# Ranking minibinder variants against a bacterial flavin reductase family protein

The target is a flavin reductase family protein from bacteria.

Target sequence: MSDAALIDARLFRSTMGRFATGVTVVTVSHDDGYPHAITVNAFLSVSLDPPLVLVSINNRSRMNTHLHLGKRYGINVLAASQEEHSRHFGGRPVEGLEVNWLPRLDTDAPLLDGCVAHIVARVVDIHPAGDHTLYALLRWEI

Starting binder sequence: MREFPNIEALAAWLRKRVVFSQPVRPVNDGADYRQYLATVRDKRTGERRRFLITVFPDRVLLNEL

Folding the sequences together gives this model.
């Protein structure tokens, strides 16, 4: 019996939703050049020295198969105008959504066009955490 | 075919004219060059276009496919 059965999941989710956060989309390319992207609200700045950020990824996400030690990834801080992108990459596909990319030759870490900020990060530590996995990511460039 | 002194110049030129509907993808690799495919939409017409980008140590070539 999990402790989750003792806590109303709907109330927990509603309570956490009151904490205002920015929205990010984590992006990586597959070896055949296809981009993979997932919306991540659980993003945190951890450290300045070394420069670390943290993302929390649901264990059911296929993104976990791409987040290996040493791999570089894009972190795209969405603009207020990109709510549709947030839903689209969060598992609620938006039909006809135009998804545009920055013209980068760093093909391992593609970046979305139109964002307010970008971080290219490298996975340096991985920790299991319940039904999620925590990835500590070293900031590579902005 | 266009020639640019570097990738930054090519990127600036393209961004004025197109949006990138897919990330740039590597397609070939030679002794002293690398080639990439850029799939884009024309900003003015919306037309889908594809470019081959060839990167040499001292210059970059852009060819429409």
């Amino acid at each position: 019996m999990s402790d989750a059965a003792l806590i109303d999941a709907r109330l927990f989710r509603s309570t956490m939703g009151r904490f205002a956060t920015g929205v990010t989309v984590v992006t990586v390319s597959h070896d055949d050049g296809y981009p993979h992207a997932i919306t991540v609200n659980a993003f945190l700045s951890v450290s300045l020295d070394p420069p670390l950020v943290l993302v929390s990824i649901n264990n059911r996400s296929r993104m976990n198969t791409h987040l290996h030690l040493g791999k570089r990834y894009g972190i795209n801080v969405l603009a207020a105008s990109q709510e549709e992108h947030s839903r689209h990459f969060g598992g609620r596909p938006v039909e006809g959504l135009e998804v545009n990319w920055l013209p980068r030759l760093d093909t391992d870490a593609p970046l979305l066009d139109g964002c307010v900020a970008h971080i290219v990060a490298r996975v340096v530590d991985i920790h299991p955490a319940g039904d999620h996995t925590l990835y500590a990511l070293l900031r590579w460039e902005i | 075919m266009r020639e640019f002194p570097n990738i930054e110049a090519l990127a600036a030129w393209l961004r004025k004219r197109v949006v990138f509907s897919q990330p740039v993808r590597p397609v070939n690799d030679g002794a002293d060059y690398r080639q990439y495919l850029a799939t884009v939409r024309d900003k003015r017409t919306g037309e889908r276009r594809r470019f081959l980008i060839t990167v040499f140590p001292d210059r970059v070539l852009l060819n429409e496919l």

All structures and binding effects here are computed, and only experiments could confirm them.

## Round 1: P23F

What happens when Pro23, in a binder loop, becomes phenylalanine?

Prediction: P23F is expected to hurt, so the starting design remains the baseline. Pro23 nestles against the target's Pro35, Trp101 and Pro110, whereas the variant cannot be placed reliably. A compact ring may fit this nonpolar patch better than a projecting aromatic one.

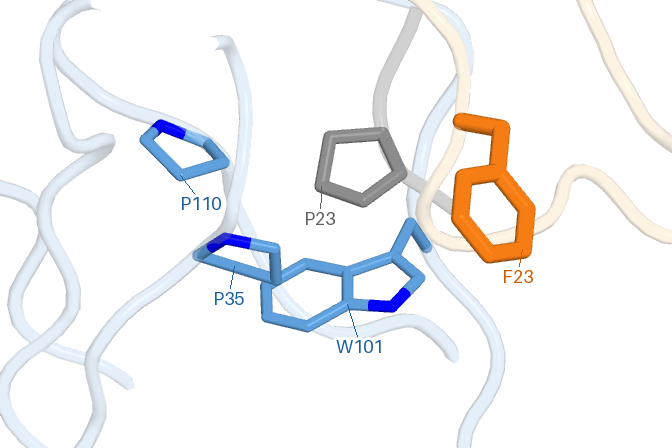
P23F laid onto the baseline's pose, with the old side chain gray, the new one orange and target residues Pro35, Trp101 and Pro110 blue. Each close-up shows one of several predicted models, with close polar atoms joined by dashes; a bond that most other predictions lack is treated as absent in the text.

## Round 2: I7V

Does shortening Ile7 to valine in the binder's first helix matter?

Prediction: I7V leaves predicted affinity about the same and is not kept. Either side chain meets the target's Leu105, so the extra carbon seems dispensable. Elsewhere, binder Arg41 gains a salt bridge to target Glu98, without evident benefit.

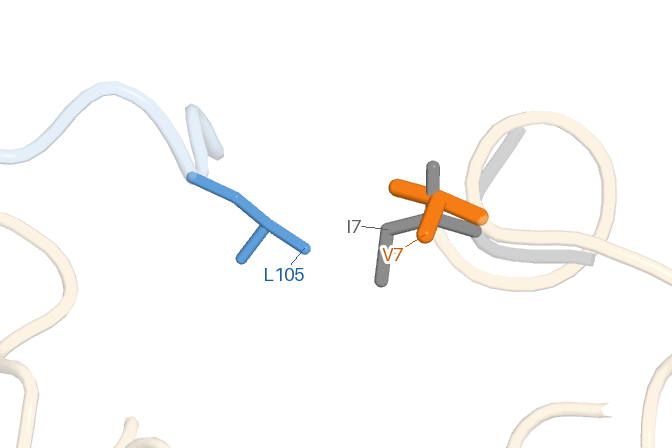
I7V beside target Leu105.

## Round 3: P23T

How does the binder fare with threonine in place of Pro23?

Prediction: The P23T variant is expected to be a weaker binder and is set aside. No dependable binding geometry replaces proline's fit against target Pro35, Trp101 and Pro110. Since threonine is small, proline's shape or backbone rigidity probably matters beyond size alone.

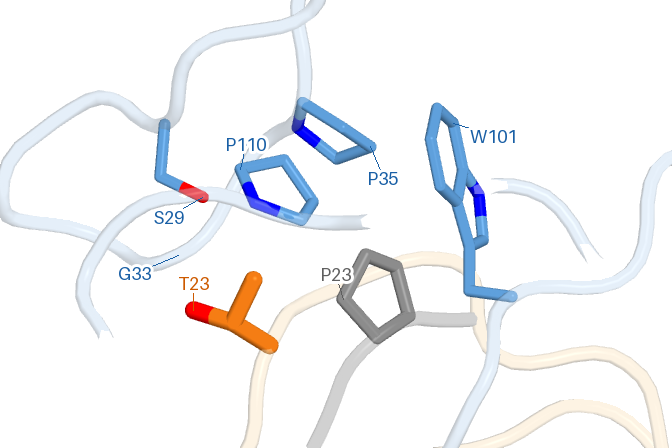
P23T with target Ser29, Gly33, Pro35, Trp101 and Pro110.

## Round 4: V24E

What follows from replacing the binder's loop residue Val24 with glutamate?

Prediction: With V24E, predicted affinity decreases, and valine stays. Val24 rests on target Pro103, while the variant's placement is uncertain. A carboxylate is costly to withdraw from water and may be poorly suited to that nonpolar ring.

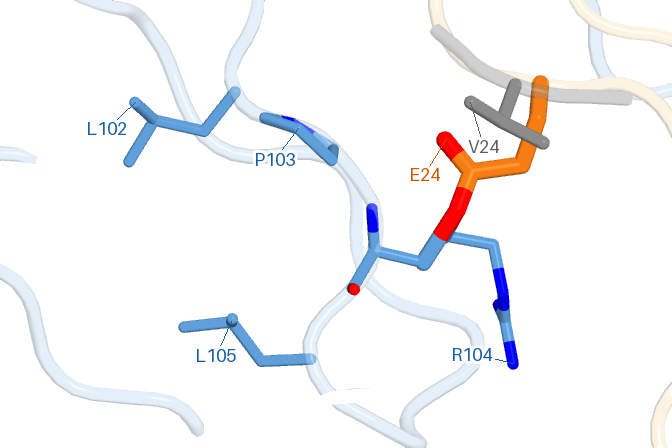
V24E near target Leu102, Pro103, Arg104 and Leu105.

## Round 5: P23Y

What does tyrosine do at binder position 23?

Prediction: P23Y is expected to hurt and is dropped. The model gives no trustworthy arrangement to compare with proline's contacts to target Pro35, Trp101 and Pro110. With phenylalanine, threonine and tyrosine all ranking lower, the likely common cause is the loss of proline itself.

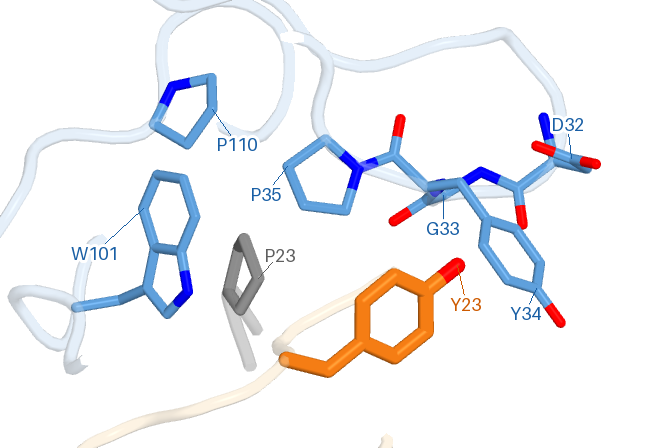
P23Y laid onto the baseline's pose, with target residues including Pro35, Trp101 and Pro110.

## Round 6: V19S

How does exchanging Val19 for serine in the binder's second strand affect binding?

Prediction: V19S is expected to make little difference, and the baseline stands. Valine lies against target Asn100, whereas serine only grazes Asn100 and Glu98. Contact between a nonpolar side chain and this polar part of the target apparently contributes little.

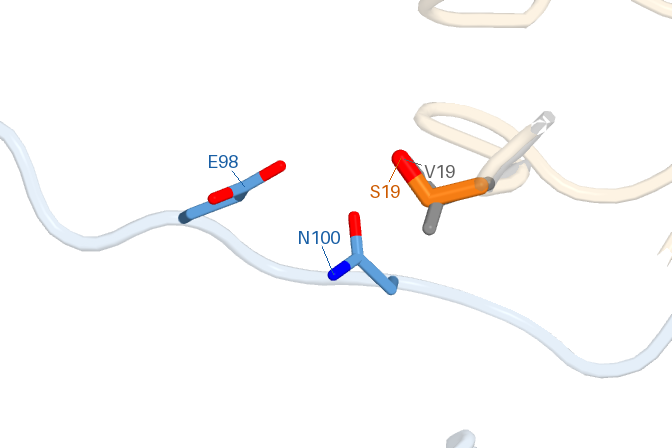
V19S with target Glu98 and Asn100.

## Round 7: S21T

What is the effect of turning Ser21, in a binder loop, into threonine?

Prediction: Predicted affinity increases with S21T, which joins the baseline. Both residues merely brush target Val99, Asn100 and Trp101, so the local contacts do not explain the gain. Binder Arg41 acquires a salt bridge to target Glu98, though that also appeared with the neutral I7V. Threonine's branched side chain may steady the loop.

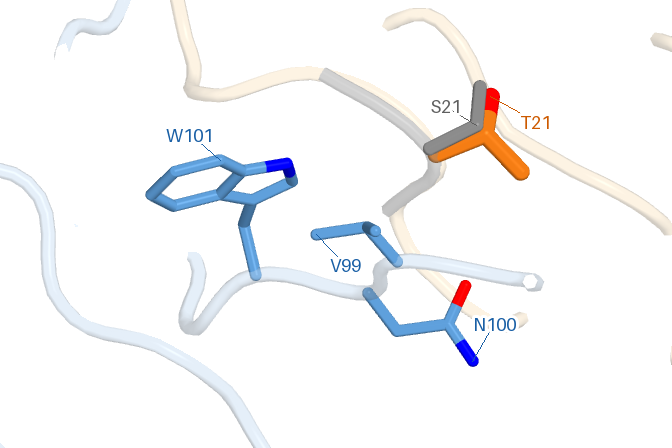
S21T alongside target Val99, Asn100 and Trp101.

## Round 8: Y36E

What if Tyr36, on the binder's fourth strand, becomes glutamate?

Prediction: The Y36E variant is expected to be a much weaker binder, so tyrosine is retained. Tyr36 lies across target Leu105 and Thr107, and without it the binder has no well-defined position. A short, charged side chain probably cannot replace the broad surface of the ring.

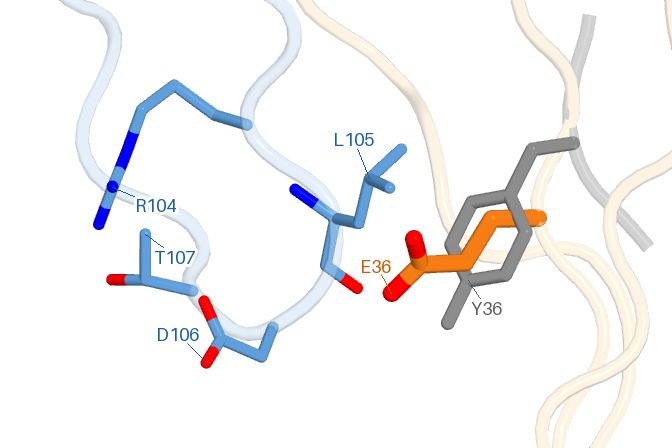
Y36E with target Arg104, Leu105, Asp106 and Thr107.

## Round 9: R41E

How does reversing the charge of Arg41, on the same binder strand, play out?

Prediction: R41E is expected to hurt and is not adopted. In the baseline, arginine forms a salt bridge with target Glu98, but the variant's contacts cannot be assigned with confidence. Glutamate would plausibly turn that attraction into repulsion.

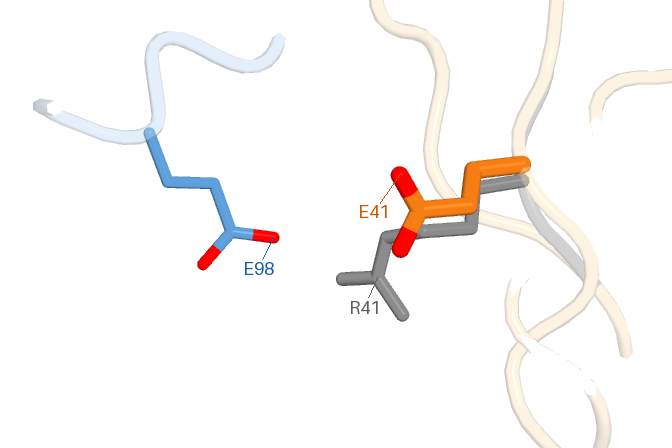
R41E and target Glu98.

## Round 10: R15E

What comes of swapping Arg15 for glutamate in the binder's first helix?

Prediction: Predicted affinity decreases sharply with R15E, and the baseline is unchanged. Arg15 both leans on target Pro103 and forms a salt bridge with Asp113, while the variant finds no convincing placement. Glutamate has less reach and the same charge as Asp113, so it probably gives up both roles.

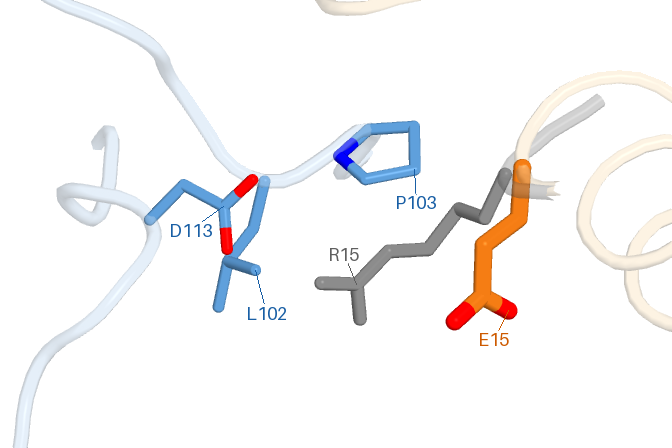
R15E near target Leu102, Pro103 and Asp113.

## Round 11: F20I

How does isoleucine compare with Phe20 on the binder's second strand?

Prediction: F20I is expected to hurt greatly and is discarded. Phe20 contacts target Trp101 and Pro103, and its backbone hydrogen-bonds to that of Trp101. How the variant would sit is unclear. Both residues are hydrophobic, which suggests that shape matters, with a flat ring fitting where a branched chain does not.

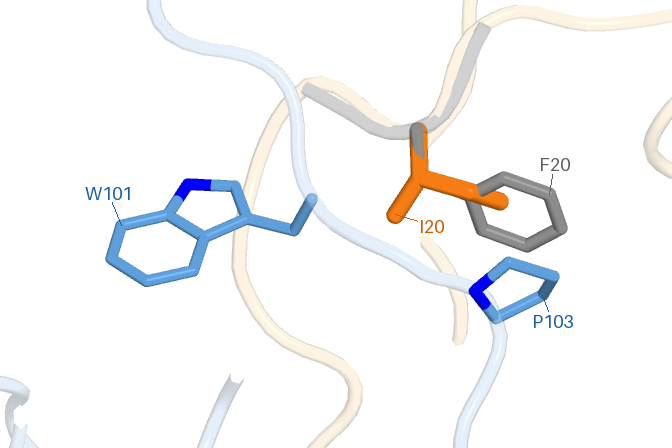
F20I beside target Trp101 and Pro103.

## Round 12: V24P

What happens when proline replaces Val24 in the binder's loop?

Prediction: V24P is expected to give a weaker binder and is not kept. Valine's contact with target Pro103 gives way to an unreliable model of the complex. Proline restricts the backbone and removes its amide hydrogen, which may distort the loop here even though proline suits the neighboring position.

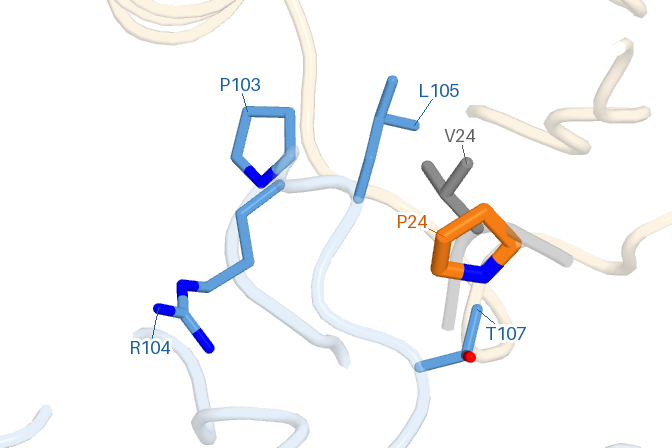
V24P with target Pro103, Arg104, Leu105 and Thr107.

## Round 13: D29K

What does changing Asp29 to lysine on the binder's third strand do?

Prediction: Predicted affinity increases greatly with D29K, which is carried forward alongside S21T. Neither aspartate nor lysine keeps a consistent contact with the target, so the contacts leave this result unexplained. Longer-range electrostatics or an effect on the binder's own fold could be responsible.

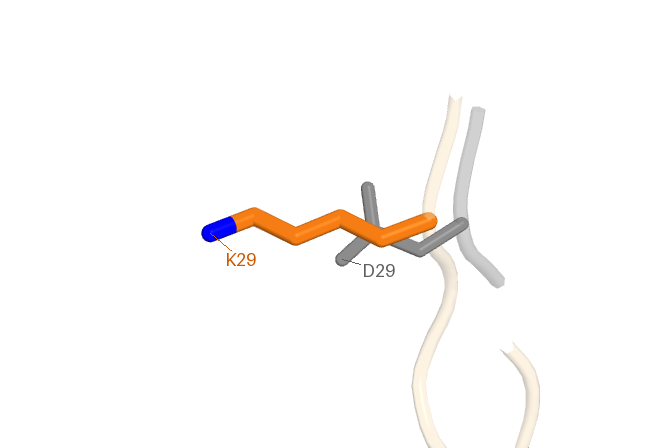
D29K, with no target residue close enough to be drawn.

## Round 14: A11F

How does the design respond when Ala11, in the binder's first helix, becomes phenylalanine?

Prediction: The A11F variant is expected to be a much stronger binder and becomes the baseline. Alanine scarcely reaches target Pro103, whereas phenylalanine spreads over Pro103, Arg104 and Leu105. The ring appears to fill unused space, outweighing the loss of binder Phe20's packing against target Trp101.

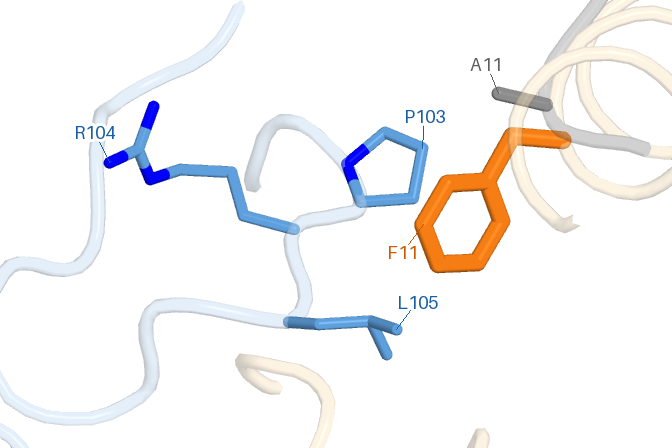
A11F with target Pro103, Arg104 and Leu105.

## Round 15: V24Y

What results from placing tyrosine at the binder's loop position 24?

Prediction: With V24Y, predicted affinity decreases steeply, so valine remains. Tyrosine keeps the contact with target Pro103 and adds Arg104, so the contacts alone do not account for the drop. The bulky ring may crowd the interface or strain the loop.

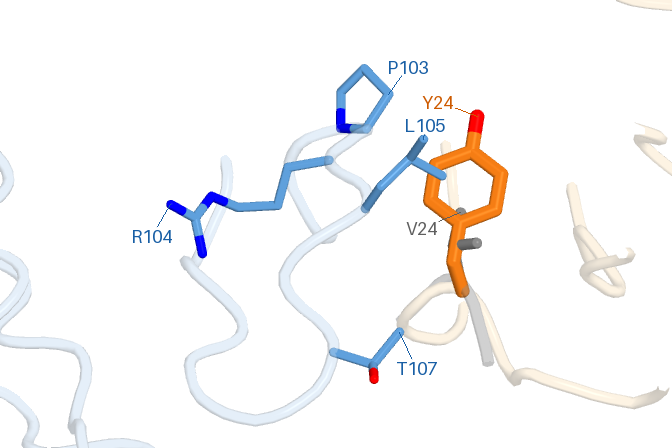
V24Y near target Pro103, Arg104, Leu105 and Thr107.

## Round 16: F20S

What if the binder's strand residue Phe20 becomes serine?

Prediction: F20S is expected to hurt and is left out. The backbone hydrogen bond to target Trp101 survives, but the contact with Pro103 disappears. Binder Thr21 and Arg25 also lose the contacts they make in this baseline with target Glu98 and Gly33, respectively. The ring therefore seems to help seat the surrounding segment.

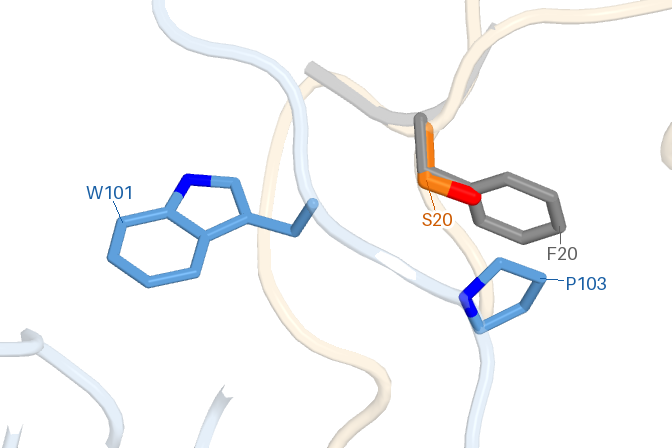
F20S beside target Trp101 and Pro103.

## Round 17: F11Y

How does adding a hydroxyl to the binder's helix residue Phe11 affect the design?

Prediction: The F11Y variant is expected to be a weaker binder, and phenylalanine stays. Tyrosine still meets target Pro103 and Arg104 but loses Leu105. The hydroxyl's need for water or a polar partner may shift the ring away from the leucine.

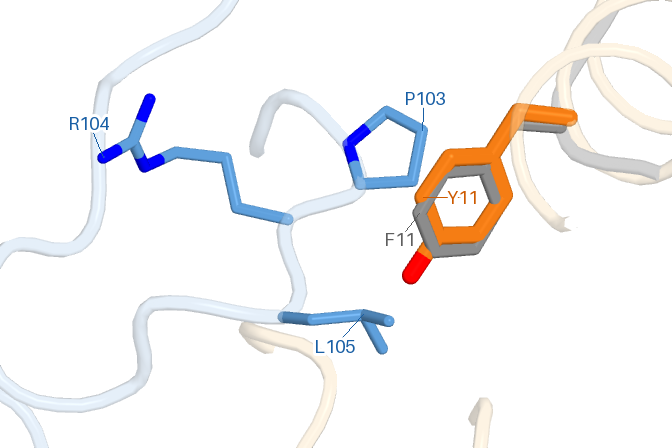
F11Y with target Pro103, Arg104 and Leu105.

## Round 18: V24I

What is the effect of lengthening the binder's Val24 to isoleucine?

Prediction: Predicted affinity is essentially unchanged by V24I, and the baseline holds. Isoleucine preserves valine's contact with target Pro103 and extends to Arg104. The loop seems to accommodate a slightly larger branched side chain without profiting from it.

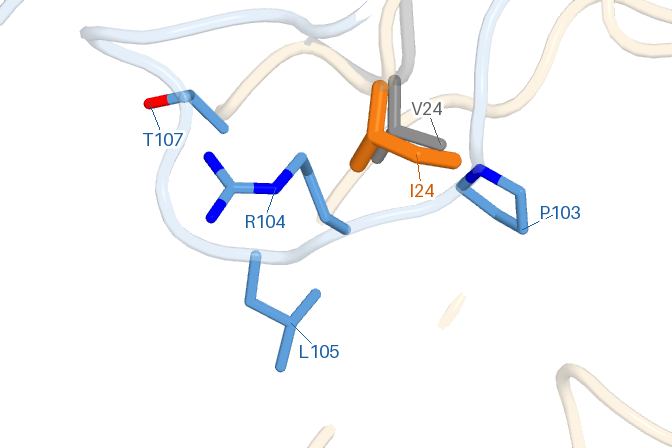
V24I alongside target Pro103, Arg104, Leu105 and Thr107.

## Round 19: V24Q

How does glutamine fare in place of the binder's Val24?

Prediction: V24Q is expected to be roughly neutral and is not carried forward. Glutamine maintains contact with target Pro103 and hydrogen-bonds to the backbone of Arg104, while binder Arg25 gains contact with target Asp32. The new bond may only repay the cost of taking the amide out of water. The contrast with glutamate, tested on an earlier baseline, suggests that negative charge is less welcome here than polarity.

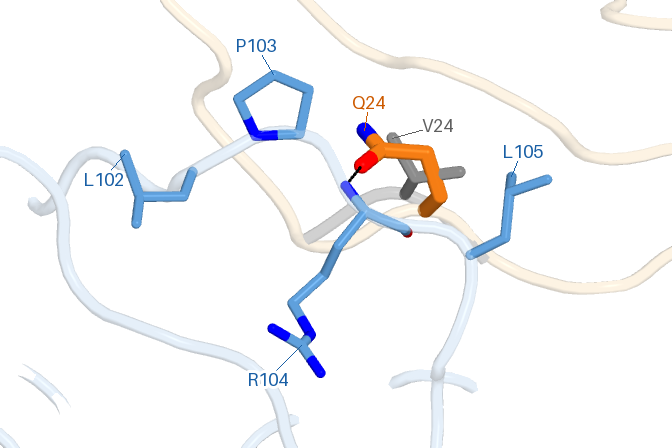
V24Q near target Leu102, Pro103, Arg104 and Leu105.

## S21T/D29K/A11F

The best design of the series carries S21T/D29K/A11F. It is expected to be a much stronger binder than the starting design, and its interface is modelled with confidence.

Final binder sequence: MREFPNIEALFAWLRKRVVFTQPVRPVNKGADYRQYLATVRDKRTGERRRFLITVFPDRVLLNEL

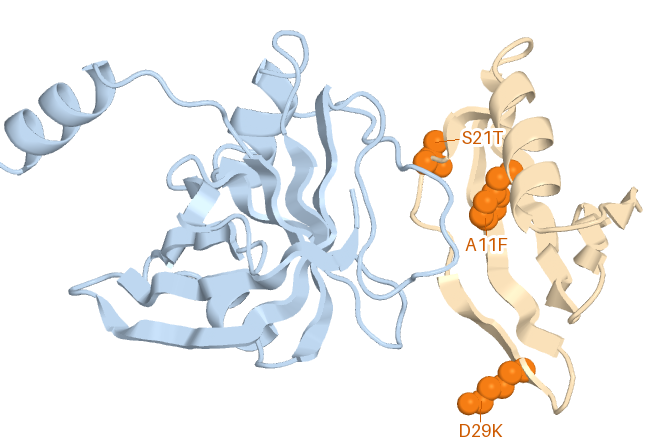
The whole final complex, with the target pale blue, the binder pale orange and the side chains of S21T/D29K/A11F as orange spheres.

## What this target wants from a binder

The predictions favor a binder that covers the target's loop around Pro103 and Leu105 with well-fitted nonpolar groups. Binder Phe11, Phe20 and Tyr36 supply the aromatic surfaces, and Phe20 also pairs its backbone with target Trp101. Phenylalanine is preferred to alanine or tyrosine at position 11, and to isoleucine or serine at position 20. At binder position 23, facing target Pro35, Trp101 and Pro110, proline outranks every replacement tried.

Around this core, the models favor arginine at binder positions 15 and 41, opposite target Asp113 and Glu98. They also prefer threonine at position 21, which touches target Glu98 in the final complex, and lysine at position 29, for reasons that remain uncertain.

There is some latitude at binder position 7, which accepts valine, position 19, which accepts serine, and position 24, which accepts isoleucine or glutamine. The predictions argue against glutamate at positions 15, 24, 36 and 41, and against proline or tyrosine at position 24. Added bulk appears to pay only where there is room for it.